Sequence changes in a nanobody against an NTF2 family protein

The target is a nuclear transport factor 2 family protein from Streptomycetaceae, and the binder is a nanobody; both chains are numbered sequentially from their first residue.

Target sequence: MPTEEHMRAAMQKYLDALNALDVVGALALFGQGSTVEDPVGSGVAPAIERLPEMFGQIPDGATFVLDTPIRTSHGNAAAMAFTTRVILDGEPIEVRAVDVMEFDDEGWITHMNAYTGPSDVIRGR

Starting nanobody sequence: QVQLQESGGGLVQPGGSLRLSCAASGSTISNYTNGWYRQPPGKQREWVATIDKRGYTNYADSVKGRFAISRDNAKNTVYLQMNDLKPEDTAVYYCNAWSFISFSWGQGTQVTVSS

Predicted starting complex, target first:
Amino acid sequence: MPTEEHMRAAMQKYLDALNALDVVGALALFGQGSTVEDPVGSGVAPAIERLPEMFGQIPDGATFVLDTPIRTSHGNAAAMAFTTRVILDGEPIEVRAVDVMEFDDEGWITHMNAYTGPSDVIRGR
Amino acid sequence: QVQLQESGGGLVQPGGSLRLSCAASGSTISNYTNGWYRQPPGKQREWVATIDKRGYTNYADSVKGRFAISRDNAKNTVYLQMNDLKPEDTAVYYCNAWSFISFSWGQGTQVTVSS
């Protein structure tokens, strides 16, 4: 069983990898055969394939900042809410998201859901 | 917002070929990562292939060497060339377009591989 401490540290490492555009560091947190749906609604894909695609879409200078402390659970899942700030074509944009990670007994991420709806994209900030 | 419409599905014999098209409107398709997914009868939608904004491609193991994804920016269209088709390739095929801030699905096109 992963500890709360382990899950919190893994979530923080994932956020750090986003800020560093470090796809290798992010993938190191995921178990073999793990999957992602990012965002939820876009379809489930293998993490090994989806994460490089997603990281490759992050604009230079993007920042990912927690909105609240990382939340653990009584089970094998943890969640974080964060805001991404980017400039796209000269326009400042904020994107709000909640990432939820599921862990196996050895502490590897087995699945990630990223919740961002159309109303979570805020232009002009 | 980009709108997507698949076409080119149909009935084909095992070993045959089809080319699916995903025509985009409302935005330029090359601004997106594009993917093909499929939903076999009674199963969940599964990833098939991706082409990113730079043109780099990737494929599910089950289709490597048989399927090829490509994009024609002049026609604002993404393609899936499917060769050496097998009965297990029978599915509704969907394209999508995904960016950091948005995504869209097409409505799907049926591919049936049967004798």
């Amino acid at each position: 069983m992963p500890t709360e401490e382990h899950m919190r540290a893994a979530m923080q490492k994932y956020l750090d990898a986003l800020n560093a555009l470090d796809v290798v560091g992010a993938l190191a947190l995921f178990g073999q055969g793990s999957t992602v749906e990012d965002p939820v609604g876009s379809g489930v894909a293998p993490a090994i394939e989806r994460l490089p695609e997603m990281f490759g879409q992050i604009p230079d200078g993007a920042t990912f900042v927690l909105d609240t402390p990382i939340r653990t659970s009584h089970g094998n899942a943890a969640a974080m809410a964060f805001t991404t700030r980017v400039i796209l074509d000269g326009e400042p944009i904020e994107v709000r998201a909640v990432d939820v990670m599921e862990f196996d007994d050895e502490g590897w991420i087995t699945h990630m859901n990223a919740y961002t709806g159309p109303s979570d994209v805020i232009r002009g900030r | 917002q980009v709108q997507l419409q698949e076409s080119g599905g149909g009935l084909v014999q095992p070993g045959g070929s089809l080319r699916l098209s995903c025509a985009a409107s409302g935005s330029t398709i090359s601004n997106y990562t594009n993917g093909w997914y499929r939903q076999p009868p009674g199963k969940q939608r599964e990833w098939v292939a991706t082409i990113d904004k730079r043109g780099y491609t990737n494929y599910a193991d089950s289709v490597k060497g048989r399927f090829a994804i490509s994009r024609d920016n002049a026609k604002n269209t993404v393609y899936l060339q499917m060769n050496d088709l097998k009965p297990e390739d029978t599915a509704v095929y969907y394209c999508n377009a995904w960016s950091f801030i948005s995504f869209s699905w097409g409505q799907g096109t049926q591919v049936t591989v049967s004798s």

Both the structures and the binding outcomes described here are computed from models, and none of them has been tested in the laboratory.

The first variant changes two CDR2 residues of the nanobody, T50Q and K53R. For the T50Q and K53R variant, the predicted strength of binding grows by a large margin, so both substitutions are carried forward as the new baseline. In the starting design, T50 hydrogen-bonds to and packs against the target's E53, while K53 only grazes the target's Q57. Afterwards Q50 lies near the target's E49 with little contact, and R53 packs properly on Q57. Arginine's larger, still positive side chain probably suits this acidic patch, but the two changes arrive together and the gain cannot be divided between them. Nearby, the side chain of T33 switches its hydrogen bond from the target's Q57 to E53.

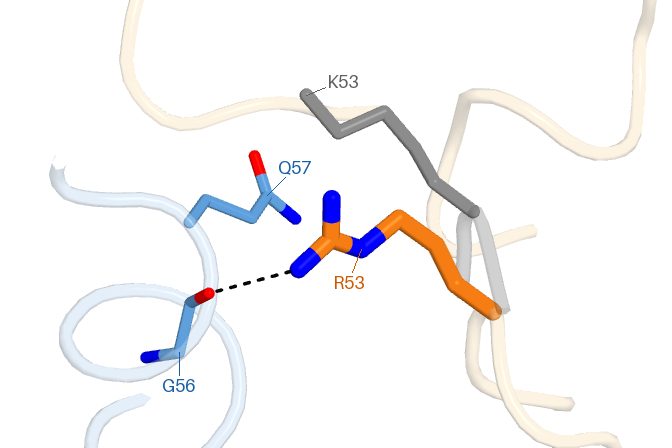
Close-up of K53R, with the old side chain in gray, the new one in orange and the target's G56 and Q57 in blue. Only one of the repeated predictions is pictured each time, with dashes for its possible hydrogen bonds; the text counts only contacts that most of the models share.

The next variant makes two CDR3 substitutions, N96F and F103I. Bottom line on N96F with F103I: much poorer predicted binding, and the baseline stands. In the baseline, the side chain of N96 hydrogen-bonds to the backbone of the target's S42, and F103 packs on P39, G41 and S42 of the same loop. The model finds no reliable placement for the variant, so its new contacts cannot be read. Phenylalanine cannot replace asparagine's side-chain hydrogen bond, which may be part of the problem, though F103I could contribute just as much.

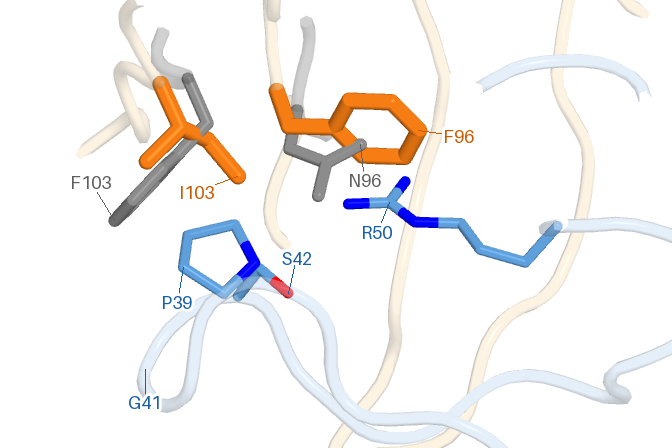
Close-up of N96F and F103I, with the target's P39, G41, S42 and R50.

Now N58Y in CDR2 is paired with I101A in CDR3. Versus the running best, N58Y with I101A is predicted to bind far worse, and neither is kept. N58 both hydrogen-bonds to and packs on the target's E49; Y58 keeps the packing but loses the hydrogen bond. I101 packs on the target's L88, whereas A101 makes no steady contact. Alanine is probably too small to fill that greasy spot. W98 gains packing on Q57, which evidently does not compensate, and the model cannot say which substitution costs more.

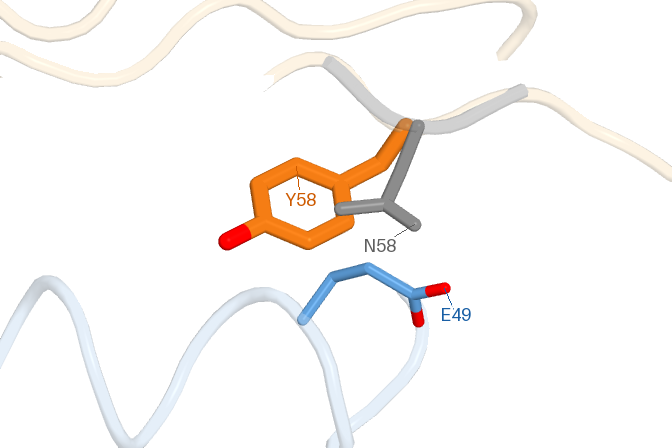
Close-up of N58Y, with the target's E49.

Two CDR3 aromatics change in the following variant, F100S and F103I. With F100S and F103I in place, the target is predicted to be engaged far worse than by the running best, which remains unchanged. F100 packs on the target's M54, Q57, I58 and V86, and its backbone hydrogen-bonds to Q57. F103 covers P39, G41 and S42. The variant's pose is too uncertain to show what replaces these contacts. Serine is small and polar, a likely mismatch for the largely hydrophobic surroundings of position 100, but F103I is again in play.

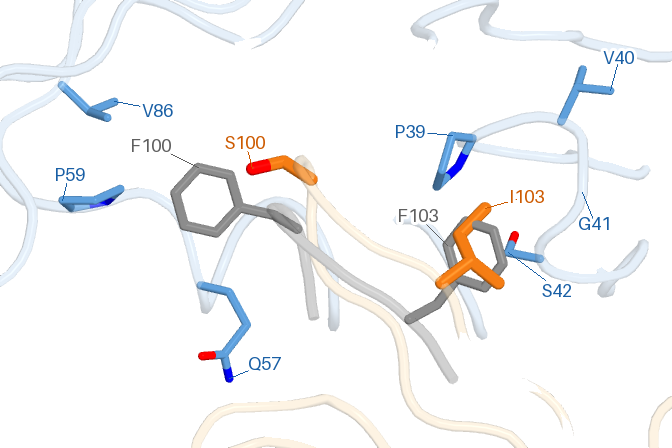
Close-up of F100S and F103I, with the target's P39, V40, G41, S42, Q57, P59 and V86.

The next pair is T33Y in CDR1 and F100N in CDR3. Note on T33Y with F100N: predicted binding goes down sharply, and the baseline is retained. T33 is a small residue whose side chain hydrogen-bonds to the target's E53, and F100 sits against M54, Q57, I58 and V86. Here too the model does not settle on a trustworthy arrangement. Asparagine brings polarity to a mostly hydrophobic site, which plausibly hurts, while the bulk of tyrosine at position 33 may matter as well.

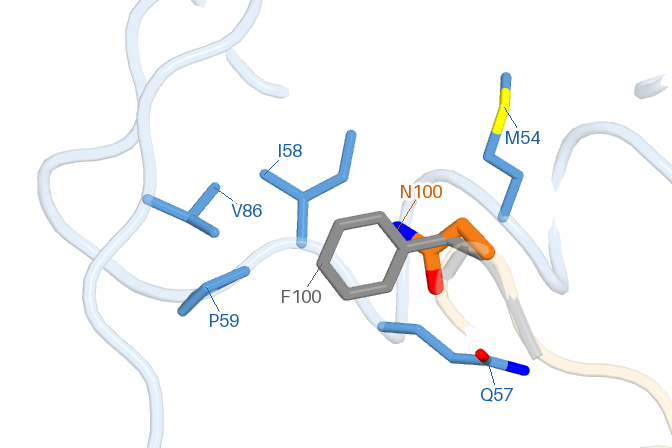
Close-up of F100N, with the variant laid onto the earlier design's pose and the target's M54, Q57, I58, P59 and V86 drawn.

The variant after that introduces two acids, R53D in CDR2 and F103E in CDR3. Relative to the running best, R53D with F103E seems, in the predictions, to strongly disfavor complex formation with the target; both are dropped. R53 packs on the target's Q57 in a neighborhood that includes the acidic E49 and E53, and F103 packs on P39, G41 and S42. The modeled pose is unreliable, so no new contacts can be assigned. A negative charge at position 53 would be expected to repel those glutamates, though the loss of the aromatic ring at 103 is an equally open explanation.

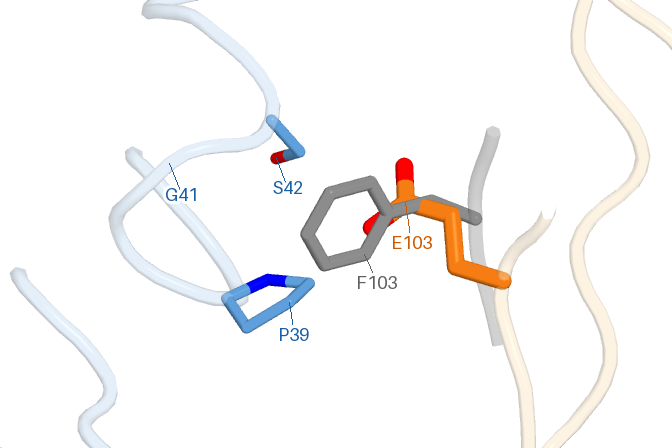
Close-up of F103E, with the target's P39, G41 and S42.

Next come two neighboring CDR3 hydrophobics, W98A and F100L. For the W98A and F100L variant, the predicted strength of binding shrinks greatly, and the baseline stays as it is. The side chain of W98 hydrogen-bonds to the backbone of the target's D38 and packs on R50, E53 and M54; F100 occupies the adjoining surface around Q57 and I58. No dependable pose emerges for the variant. Alanine gives up nearly all of tryptophan's bulk as well as its hydrogen bond, a plausible source of trouble, but this pairing alone does not show how F100L behaves.

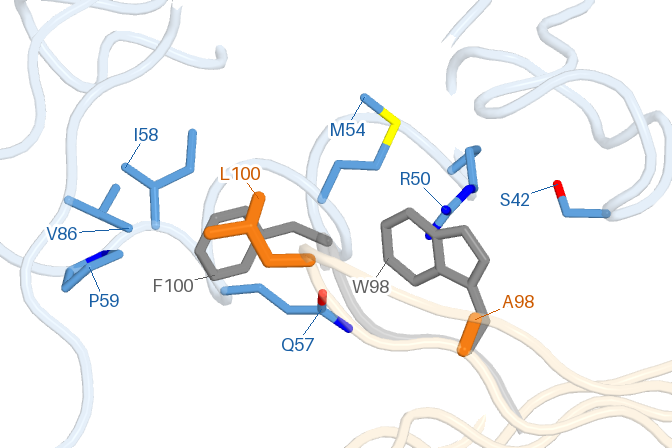
Close-up of W98A and F100L, with the target's S42, R50, M54, Q57, I58, P59 and V86.

The following variant combines R53K, which restores the starting residue, with F103S. Bottom line on R53K with F103S: far poorer predicted binding, so the baseline keeps both of its residues. K53 makes only slight contact with the target's E53 and Q57, where R53 had packed on Q57. S103 still touches S42 but no longer reaches P39 or G41. The small polar side chain probably leaves much of that loop uncovered. W98 also loses its hydrogen bond to the D38 backbone, and the two substitutions cannot be separated.

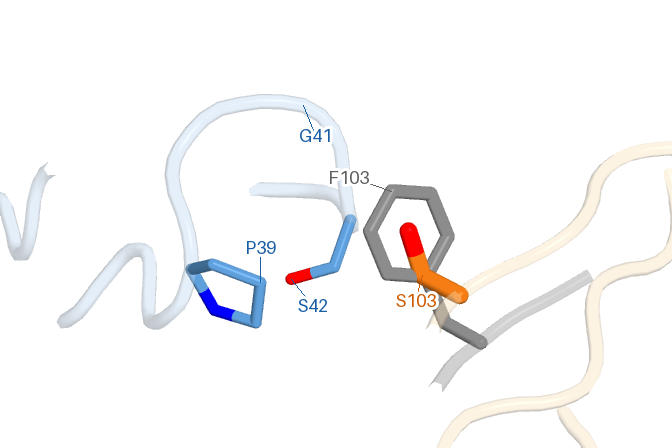
Close-up of F103S, with the target's P39, G41 and S42.

Here N58R in CDR2 accompanies F103L in CDR3. Versus the running best, N58R with F103L is predicted to bind far worse, and neither is adopted. On paper R58 looks attractive, since it packs on the target's E49 and replaces N58's hydrogen bond with a salt bridge. L103, however, packs only on S42, and W98 again loses its hydrogen bond to the D38 backbone. One reading is that leucine, lacking the aromatic ring, covers the loop less well than phenylalanine, and that the new salt bridge does not make up for it.

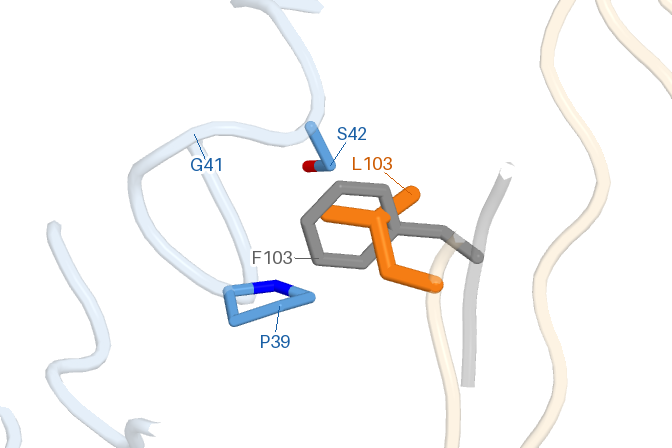
Close-up of F103L, with the target's P39, G41 and S42.

The next variant joins T33V in CDR1 to F100L in CDR3. With T33V and F100L in place, the target is predicted to be engaged better than by the running best, a clear gain, and both join the baseline. V33 gives up T33's hydrogen bond to the target's E53 but packs on that residue. L100 keeps the backbone hydrogen bond to Q57 and packs on Q57 and I58, letting go of M54 and V86. The contacts, fewer on balance, do not explain the improvement, and the pair leaves open which substitution supplies it.

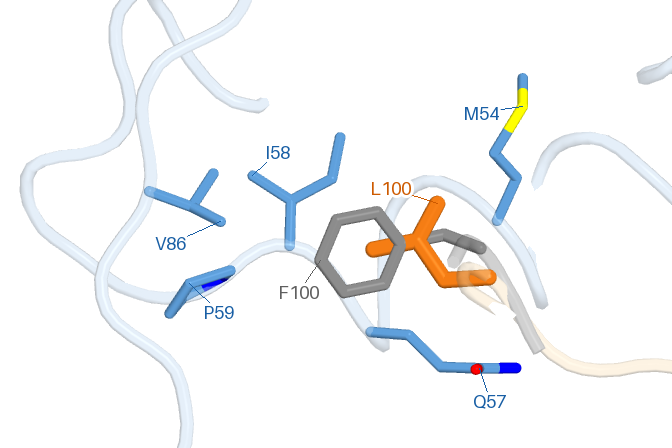
Close-up of F100L, with the target's M54, Q57, I58, P59 and V86.

Against this new baseline, the next variant sets Q50T and L100F, both returning to starting residues. Note on Q50T with L100F: predicted binding goes down by a large margin, and both are set aside. Q50 by now hydrogen-bonds to the target's E49; T50 instead hydrogen-bonds to and packs on E53. F100 reaches a broad hydrophobic set, I58, P59, F64, T84 and V86, along with Q57, but its backbone hydrogen bond to Q57 disappears. The shorter threonine probably cannot keep the link to E49, though L100F may share the blame.

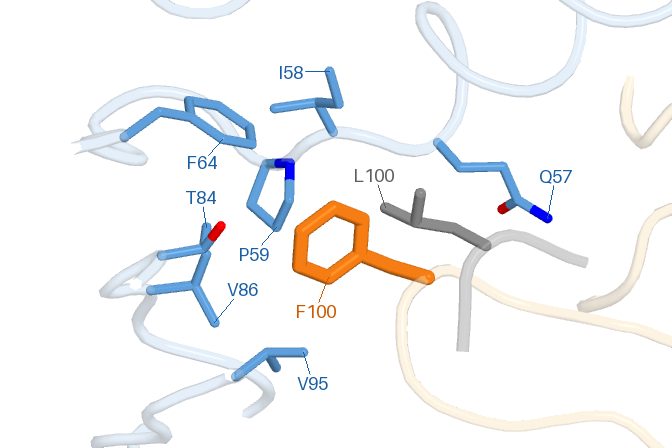
Close-up of L100F, with the target's Q57, I58, P59, F64, T84, V86 and V95.

L100F returns, this time with N31D in CDR1. Relative to the running best, N31D with L100F seems, in the predictions, to leave complex formation with the target about unaffected; the baseline is not replaced. Residue 31 makes no steady contact with the target as either asparagine or aspartate. F100 keeps the backbone hydrogen bond to Q57 and adds packing on M54 and V86 to that on Q57 and I58. The extra contact brings no predicted benefit, which suggests that leucine and phenylalanine are nearly interchangeable here, unless N31D masks a difference.

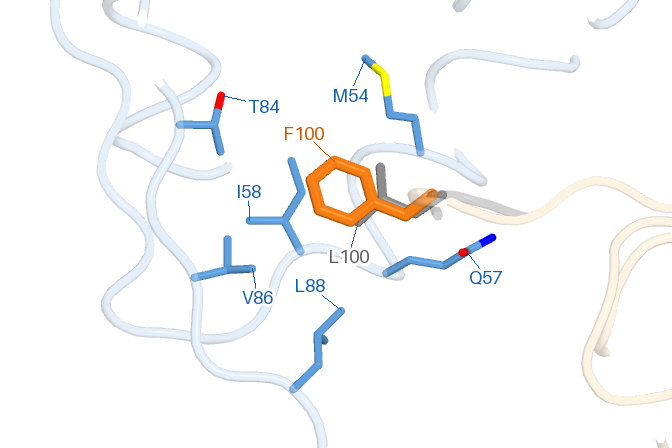
Close-up of L100F, with the target's M54, Q57, I58, T84, V86 and L88.

The next variant pairs the same L100F with N96E, also in CDR3. For the N96E and L100F variant, the predicted strength of binding shrinks sharply, and the baseline holds. F100 makes the same contacts as in the preceding variant. The difference lies at position 96, where N96's hydrogen bond to the S42 backbone gives way to packing on S42 and a salt bridge with the target's R50. Since L100F looks neutral beside N31D, suspicion falls on N96E, and the new salt bridge seems not to repay the lost hydrogen bond.

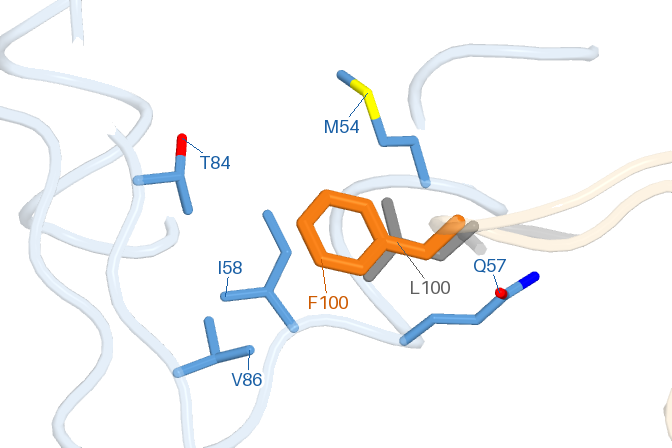
Close-up of L100F, with the target's M54, Q57, I58, T84 and V86.

Two CDR3 substitutions follow, L100F and F103L. Bottom line on L100F with F103L: much poorer predicted binding, and neither is kept. F100 retains its backbone hydrogen bond to Q57 and packs on I58, F64, T84 and V86. L103 holds on to S42 but loses P39 and G41. In CDR2, Q50's hydrogen bond to E49 and R53's salt bridge with the target's E53 vanish too. With L100F roughly neutral elsewhere, the loss of the aromatic ring at 103 is the likelier culprit, though not an isolated one.

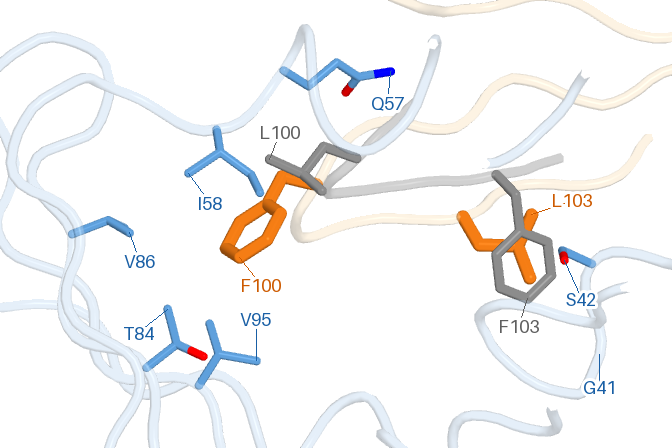
Close-up of L100F and F103L, with the target's G41, S42, Q57, I58, T84, V86 and V95.

N96E appears again, now with L100I. Versus the running best, N96E with L100I is predicted to bind far worse, and the baseline is unchanged. N96 had been hydrogen-bonded to the S42 backbone, and L100 had packed on Q57 and I58 while its backbone bonded to Q57. The model offers no firm pose, so the contacts cannot explain the drop. N96E is a reasonable suspect given its earlier showing, while isoleucine, hydrophobic like leucine but differently branched, remains untested on its own.

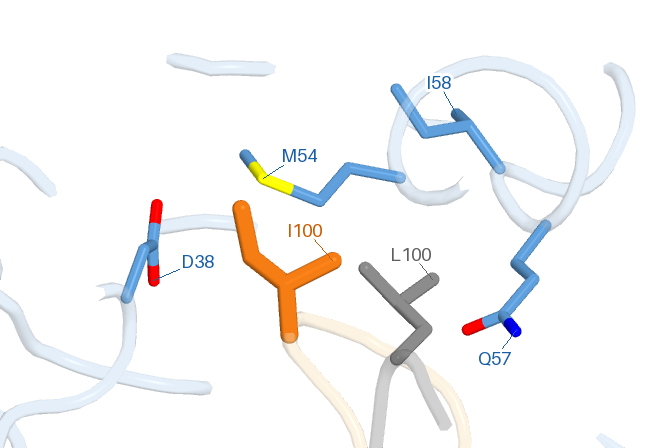
Close-up of L100I, with the target's D38, M54, Q57 and I58.

The next variant changes S99G and F103V in CDR3. With S99G and F103V in place, the target is predicted to be engaged far worse than by the running best, and both are rejected. Residue 99 has only slight contact with Q57 before and after. V103 packs on P39 and S42 but loses G41, and the hydrogen bonds from Q50 to E49 and from W98 to the D38 backbone go, as does R53's salt bridge with E53. Valine is probably too small to replace phenylalanine, although added glycine flexibility could also contribute.

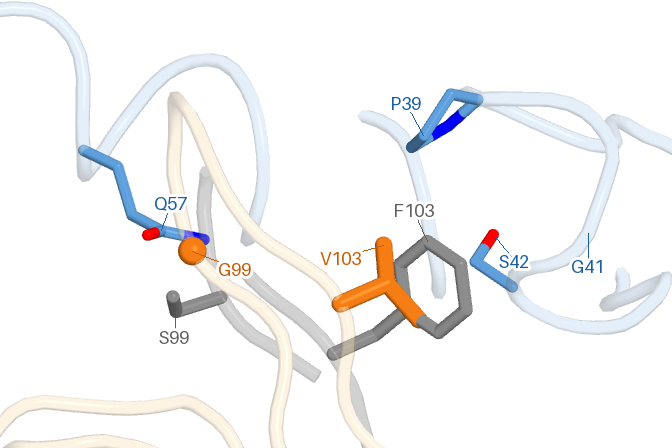
Close-up of S99G and F103V, with the target's P39, G41, S42 and Q57.

The best design overall therefore carries T33V, T50Q, K53R and F100L, and is predicted to bind far better than the starting nanobody.

Best nanobody sequence: QVQLQESGGGLVQPGGSLRLSCAASGSTISNYVNGWYRQPPGKQREWVAQIDRRGYTNYADSVKGRFAISRDNAKNTVYLQMNDLKPEDTAVYYCNAWSLISFSWGQGTQVTVSS

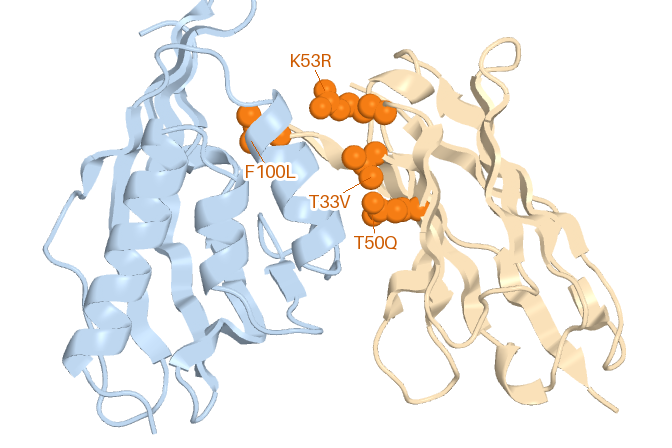
The whole final complex, with the target in pale blue, the binder in pale orange and the side chains that differ from the start shown as orange spheres.

What this target wants, as far as the predictions go, is a nanobody that grips the loop from P39 to S42 and complements the acidic helix beside it. They favor phenylalanine at 103: isoleucine, leucine, valine, serine and glutamate all appear in much weaker variants, though always with a second substitution. They favor asparagine at 96, whose side chain hydrogen-bonds to the S42 backbone; phenylalanine and glutamate fare badly in company. Position 100 wants a hydrophobic residue, with leucine and phenylalanine similar and small polar residues best avoided. Tryptophan at 98 and isoleucine at 101 look worth keeping, since the alanine variants lose heavily, again in pairs.

Facing the target's E49 and E53, the predictions favor glutamine at 50, arginine at 53 and asparagine at 58, and advise against an acid at 53. Valine at 33 belongs to the best design, but its own share of the gain is unresolved. The broader lesson is that an added salt bridge or wider packing does not ensure stronger predicted binding when an established contact is lost elsewhere.